Biochemist: Which surface does this minibinder cover on its target, a thioredoxin-dependent peroxiredoxin from Myxococcales?

Target: MKPSALAGKHLVLYFYPKDETPGCTKEACAFRDAWKELEQANVVLVGLSTDSLESHKKFAENHKLPFHLVSDEDGAIAKAYGVPSTLGRLARQTIVIGPDGKVKKIYRSVDVSQHAAEIVADVKS

Starting binder: MKYEKLTKEEKEINEKVAEELKEKGKVIKEYSEKNLKIYIFKFKDAIEFYKKYGFLNPEEYDPEEYDKKEAIFILIDGDLFPIPPLPKKQ

The predicted pose of the binder on its target:
């Protein structure tokens, strides 16, 4: 039995501080607005914060977010990727895993006004 | 590079691999919702499974890291992402 992992897909894990704050909403909506390009490039996008699953469901519904949001309530996923947490809020950082299953790029500092476009450019390079 | 959607059979194989890992591994944390599962393992408990399926190159890791790092295994809509821990230098 041989798994069909990493069949040419990128996985983008973007960590953010909190649902429904202005910066986090801008970032999520920018990814939503770029969704057609991300899908065409075979990108799987996952957003992560420490908010509850219920908060994520409302956030996604309110802004029509088409990608998965993960409730990392205890920060275990963020810790595994070296994403710091302050007062229960995750730093705004993004990990791009390339089609070979390896970390391709780590964004330890994110400008929400440009981030979705730079991710689209990164996965196409 | 050409990107292909996984067939139904390929997705089923990925799901069986995920079940094997969950059954045989020592899952520290599990995140689960419709069409998404994430398993976290201590690297020491995941490394042989990852080597079995070619999910990592063991030469990239110092054995001292096995007890200190975690591996993350993600299944999304039938797609399998067996992510090894970050190398020592990020």
């Amino acid at each position: 039995m041989k798994p069909s992992a990493l069949a040419g897909k990128h996985l983008v894990l973007y960590f953010y501080p909190k649902d429904e704050t202005p910066g986090c909403t801008k970032e999520a909506c920018a990814f939503r607005d770029a969704w057609k390009e991300l899908e065409q490039a075979n990108v799987v996008l996952v957003g992560l914060s420490t908010d509850s699953l219920e908060s994520h469901k409302k956030f996604a519904e309110n802004h029509k977010l088409p990608f998965h949001l993960v409730s990392d309530e205890d920060g275990a996923i963020a810790k595994a990727y070296g994403v710091p947490s302050t007062l229960g809020r995750l730093a705004r950082q993004t990990i791009v895993i390339g089609p070979d299953g390896k970390v391709k790029k780590i964004y330890r500092s994110v400008d929400v006004s440009q981030h979705a476009a730079e991710i689209v450019a990164d996965v196409k390079s | 590079m050409k990107y292909e959607k996984l067939t139904k059979e390929e997705k089923e194989i990925n799901e069986k691999v995920a079940e094997e890992l969950k059954e045989k591994g020592k899952v520290i944390k599990e995140y689960s919702e419709k069409n998404l599962k994430i398993y976290i393992f201590k690297f020491k408990d995941a490394i042989e499974f990852y080597k079995k399926y070619g999910f990592l190159n063991p030469e990239e890791y110092d054995p001292e890291e096995y007890d200190k790092k975690e591996a993350i295994f993600i299944l999304i809509d039938g797609d399998l992402f067996p992510i090894p821990p970050l190398p020592k230098k990020q």

Structural biologist: It covers the target's N-terminal loop and a largely hydrophobic strand-and-helix surface, including Val70, Ile77 and Tyr81. Every structure and binding outcome here is computed rather than measured. Each mutant is compared with the parent, the best design so far.

Biochemist: In the binder's first helix, Glu10 and Asn14 contact target Ser4, and Ile13 touches target Met1. Does Glu10Thr + Ile13Asp + Asn14Leu weaken or strengthen binding?

Structural biologist: Neither; predicted binding is steady, and the parent stays. None of the replacements keeps a stable contact, so this helix may contribute little in the starting design.

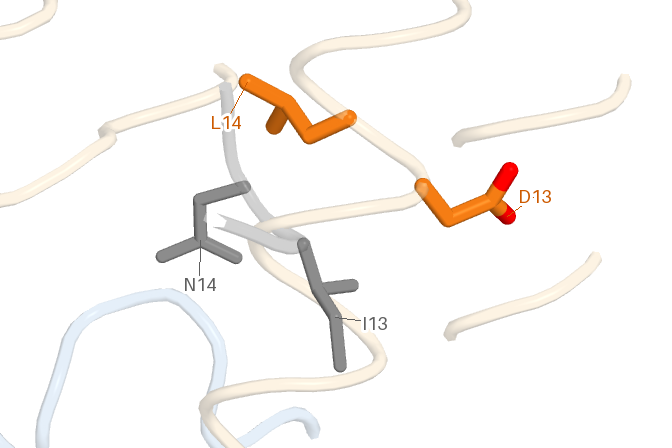
Ile13Asp and Asn14Leu, with the old binder overlaid on the new pose and no target residue close enough to draw; close-ups show old side chains gray, new ones orange and target residues blue. Dashes in these pictures mark polar contacts in a single prediction; the text counts only contacts that most of the models share.

Biochemist: On the binder's strands, Tyr31 hydrogen-bonds to target Asp72, Leu80 touches target Ala5, and Phe81 lies against target Leu11 and Val44. What's your verdict on Tyr31Phe + Leu80Phe + Phe81Asn?

Structural biologist: Very unfavourable; predicted binding plummets, with no reliable pose. Losing the hydroxyl or putting a polar amide against hydrophobic residues could be responsible, but the mutations aren't separated.

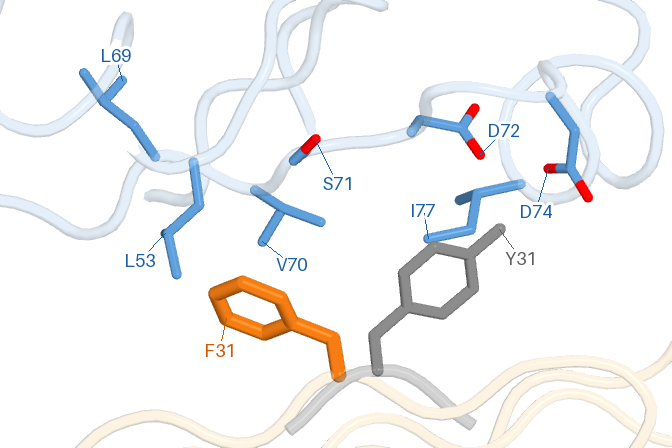
Tyr31Phe, with target Ser71, Asp72, Asp74 and Ile77.

Biochemist: The binder's loop residue Tyr3 rests on target Asn42. What's the effect of Tyr3His?

Structural biologist: Neutral, in the prediction. Histidine only grazes that asparagine, suggesting the contact is dispensable. The parent stays.

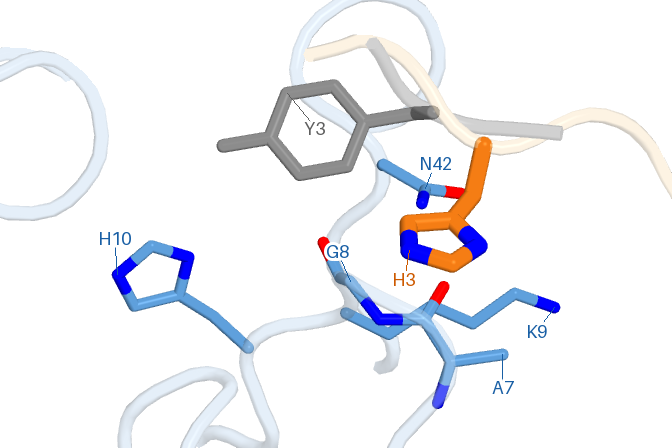
Tyr3His, with target Ala7, Lys9 and Asn42.

Biochemist: The binder's helical Val17 touches target Met1 and Pro3, its strand residue Ile38 covers target Val70 and Ile77, and its loop residue Leu86 meets target Tyr81, Val103 and Ile106. Does Val17Ile + Ile38Ser + Leu86Val favour or disfavour binding?

Structural biologist: It strongly disfavours predicted binding, and the pose becomes uncertain. Serine would leave a hydrophobic patch poorly covered, though the shorter valine or bulkier isoleucine could also contribute.

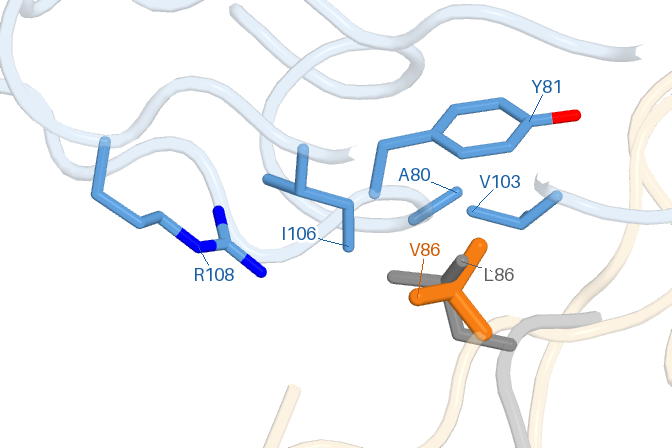
Leu86Val, with target Tyr81, Val103 and Ile106.

Biochemist: In the binder's loops, Leu6 touches target Ala7, Glu60 forms a salt bridge with target Lys102, and Asp77 brushes target His68. Does Leu6Lys + Glu60Arg + Asp77Gln improve binding?

Structural biologist: No, predicted binding worsens. The new lysine and arginine barely reach the target, and the glutamine has no lasting contact. Lost packing or like charges near target Lys102 might explain it.

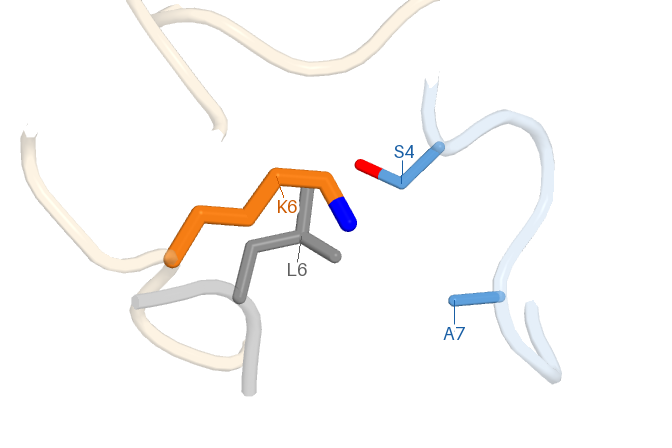
Leu6Lys, with target Ser4 and Ala7.

Biochemist: Binder Asn14 hydrogen-bonds to the backbone of target Ser4, strand residue Ile40 covers target Ala76 and Ile77, and Glu60 has its salt bridge. Does Asn14Ser + Ile40Trp + Glu60Leu bind more tightly than the parent?

Structural biologist: No, less tightly, as modelled. Both polar interactions vanish, tryptophan keeps only target Ile77, and the pose shifts. The large ring may fit poorly, but it isn't tested alone.

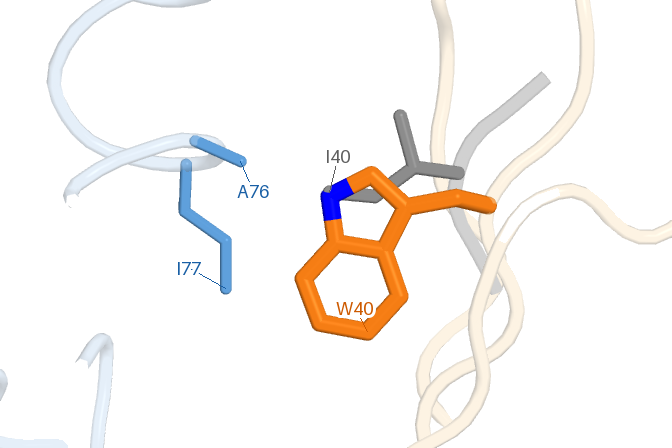
Ile40Trp, with target Ala76 and Ile77.

Biochemist: Binder Ile13 lies on target Met1, and Tyr53, in the binder's second helix, lies on target Pro3. Does Ile13Ala + Tyr53Arg weaken or strengthen binding?

Structural biologist: It strengthens predicted binding and becomes the parent. Alanine sits against target Ser4, and arginine hydrogen-bonds to that serine. A small side chain and a long donor may suit this loop, though neither earns separate credit.

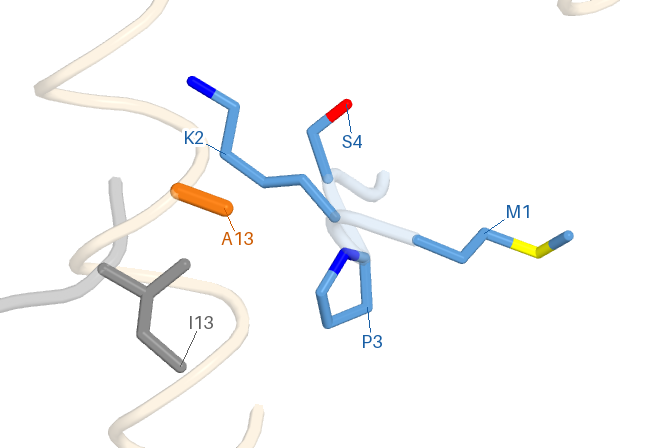
Ile13Ala, with target Met1, Pro3 and Ser4.

Biochemist: The binder's own Met1 touches target Pro99, and Arg53 has that hydrogen bond. How would you judge Met1Val + Arg53Tyr?

Structural biologist: Unfavourable; predicted binding goes down, so the parent stays. Valine loses hold of the target, and tyrosine returns to target Pro3. That fits a useful role for arginine, but losing methionine could matter too.

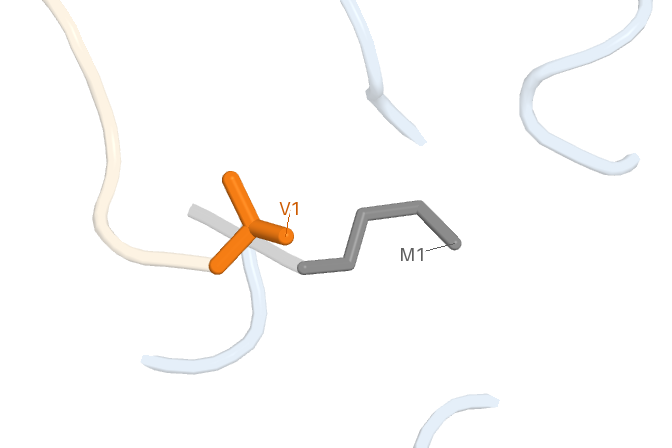
Met1Val, with the old binder overlaid on the new pose and no target residue close enough to draw.

Biochemist: The binder's loop residue Phe55 now rests on target Leu6. What's the effect of Phe55Thr?

Structural biologist: Neutral, by prediction, and it isn't kept. Threonine contacts target Gly101 instead, so a ring seems unnecessary here.

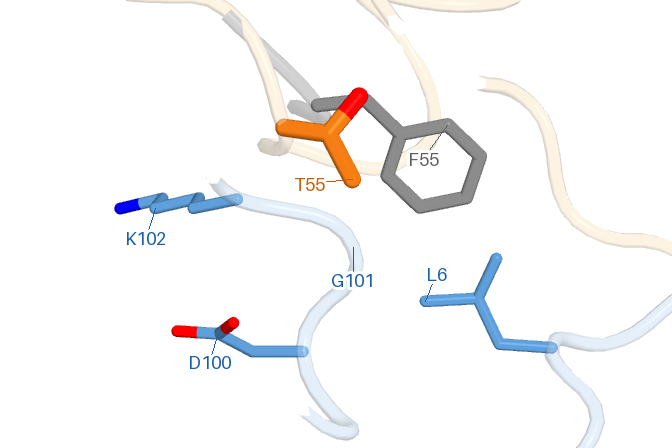
Phe55Thr, with target Leu6 and Gly101.

Biochemist: Binder Ile83, on a strand, meets target Leu11, Tyr81 and Ile97, with a backbone hydrogen bond to that tyrosine. Does Ile83Val favour or disfavour binding?

Structural biologist: It favours predicted binding, giving a new parent. Valine loses target Leu11 but keeps the rest. Perhaps being one carbon smaller lets the strand settle better while remaining hydrophobic.

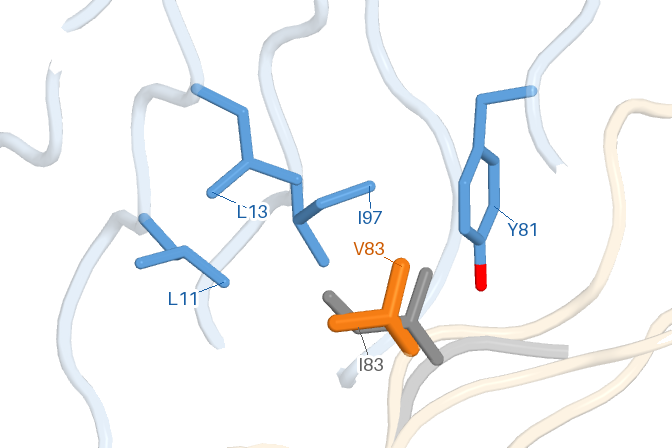
Ile83Val, with target Leu11, Tyr81 and Ile97.

Biochemist: The binder's strand residue Glu70 just grazes target Ala80 and Tyr81. Does Glu70Pro improve binding?

Structural biologist: No, predicted binding is far worse. Proline does sit against target Ala80, but it lacks a backbone NH and restricts the chain, so it may distort the strand.

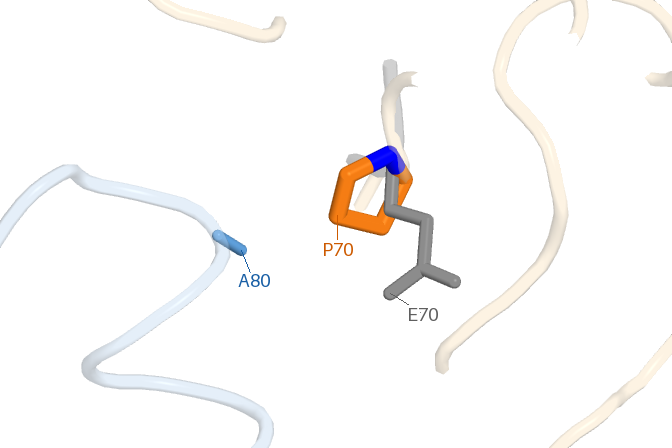
Glu70Pro, with target Ala80.

Biochemist: Binder Glu10 now touches target Lys2 and Ala5. Does Glu10Asp bind more tightly than the parent?

Structural biologist: No, it's expected to bind less tightly. Aspartate keeps only the alanine contact. The charge is unchanged, so reach or helix preference probably matters in this parent.

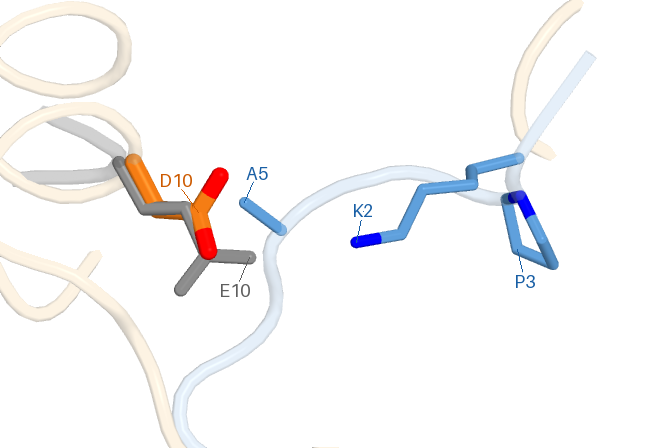
Glu10Asp, with target Lys2, Pro3 and Ala5.

Biochemist: Binder Tyr3 touches target Ala7, Lys9 and Asn42, helical Glu23 has no stable contact, and strand residue Glu33 hydrogen-bonds to target His68. Does Tyr3His + Glu23Lys + Glu33Gln weaken or strengthen binding?

Structural biologist: Neither; the prediction holds steady, as does the parent. Histidine hydrogen-bonds to the target backbone at Ala7, and glutamine does so at Leu69 and Ser71, while lysine stays free. The new bonds may simply offset lost contacts.

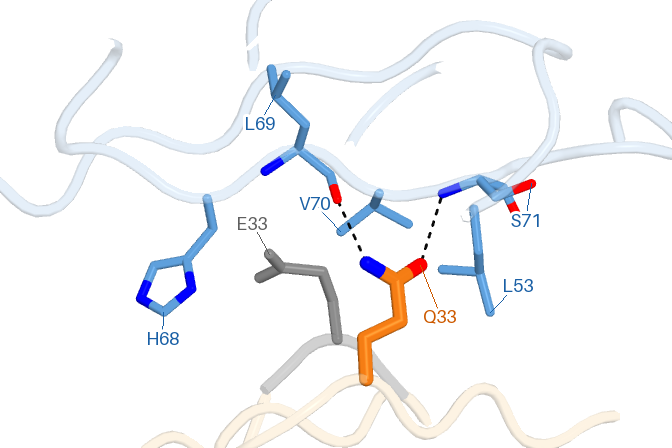
Glu33Gln, with target His68, Leu69 and Ser71.

Biochemist: Neither Lys5, in a binder loop, nor Lys37, on a binder strand, contacts the target consistently. What's the verdict on Lys5Glu + Lys37Glu?

Structural biologist: Very unfavourable; predicted binding drops sharply. The glutamates make no stable contacts either, and binder Tyr3 and Ala13 lose some. Those changes don't explain so large a fall; altered charge balance is one possibility.

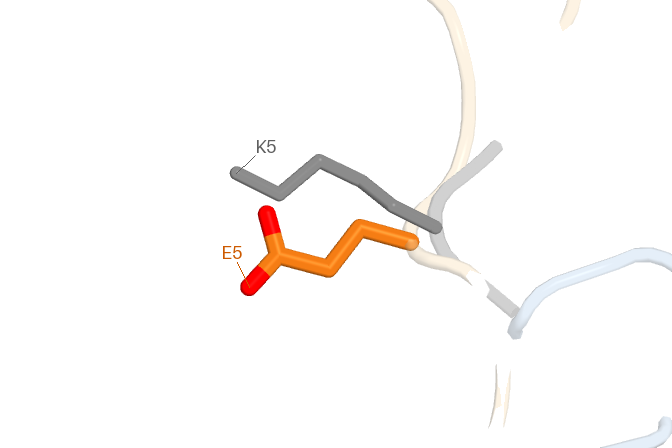
Lys5Glu, with no target residue close enough to draw.

Biochemist: The binder's helical Phe49 skims target Ser4, while Phe55 and strand residue Pro82 touch target Leu6. What's the effect of Phe49Tyr + Phe55Thr + Pro82Met?

Structural biologist: Positive, as modelled, and this becomes the parent. Tyrosine has no steady contact, threonine meets target Gly101, and methionine brushes target Ser4 and Gly101. Binder Glu4 gains a backbone hydrogen bond with target Ala7, suggesting an indirect benefit. Phe55Thr alone was neutral in an earlier parent, so the credit remains unassigned.

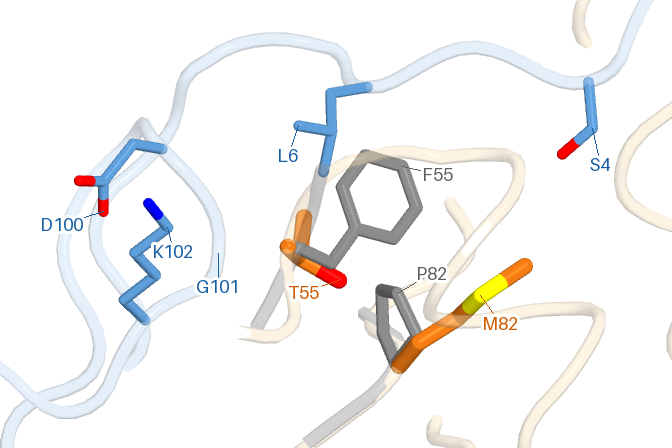
Phe55Thr and Pro82Met, with target Ser4, Leu6 and Gly101.

Biochemist: Binder Glu10 still touches target Ala5. Does Glu10Ser favour or disfavour binding?

Structural biologist: It disfavours predicted binding. Serine loses that contact, and binder Met1 and Glu4 lose contacts too. Length again seems useful, although threonine was tolerated alongside other mutations in the starting design, so the preference may depend on context.

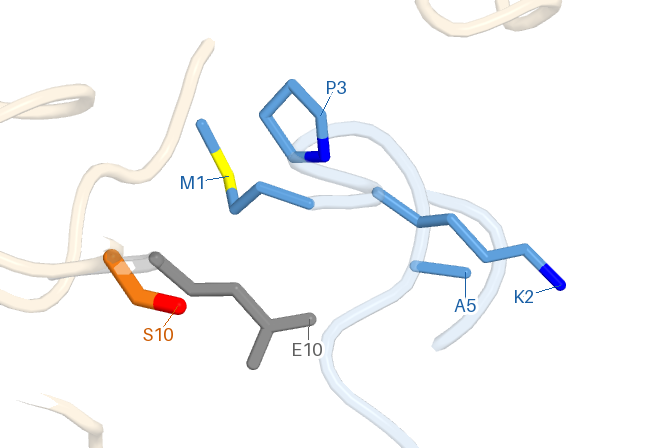
Glu10Ser, with target Lys2, Pro3 and Ala5.

Biochemist: Which design comes out best?

Structural biologist: The one carrying Ile13Ala + Phe49Tyr + Tyr53Arg + Phe55Thr + Pro82Met + Ile83Val. It has a confident modelled interface and is predicted to bind far better than the start.

Final binder: MKYEKLTKEEKEANEKVAEELKEKGKVIKEYSEKNLKIYIFKFKDAIEYYKKRGTLNPEEYDPEEYDKKEAIFILIDGDLFMVPPLPKKQ

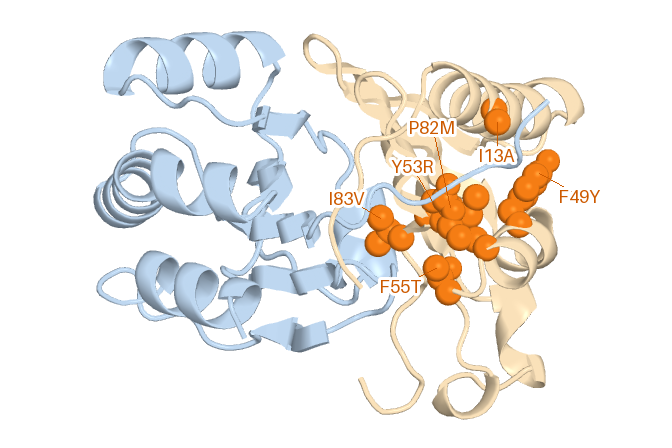
The whole final complex, with the target pale blue, the binder pale orange and side chains that differ from the start as orange spheres.

Biochemist: What does this target want from a binder?

Structural biologist: The predictions favour hydrophobic strands edged with polar contacts. Binder Leu36, Ile38 and Ile40 cover the region around target Val70 and Ile77, Phe81 covers target Leu11 and Val44, and Val83 and Leu86 meet target Tyr81. Binder Lys29 and Tyr31 engage target Asp74, while Asp79 pairs with target Lys9. Against the target's N-terminal loop, the favoured combination is a long Glu10, a small Ala13 and a hydrogen-bonding Arg53. Binder positions 3 and 55 are more forgiving.

Single mutations support valine over isoleucine at binder position 83, and argue against proline at 70 or shortening Glu10 in the improved designs. Combined mutants suggest, less directly, avoiding polar residues at binder positions 38 and 81, tryptophan at 40, and reversing the charges at 5 and 37 together.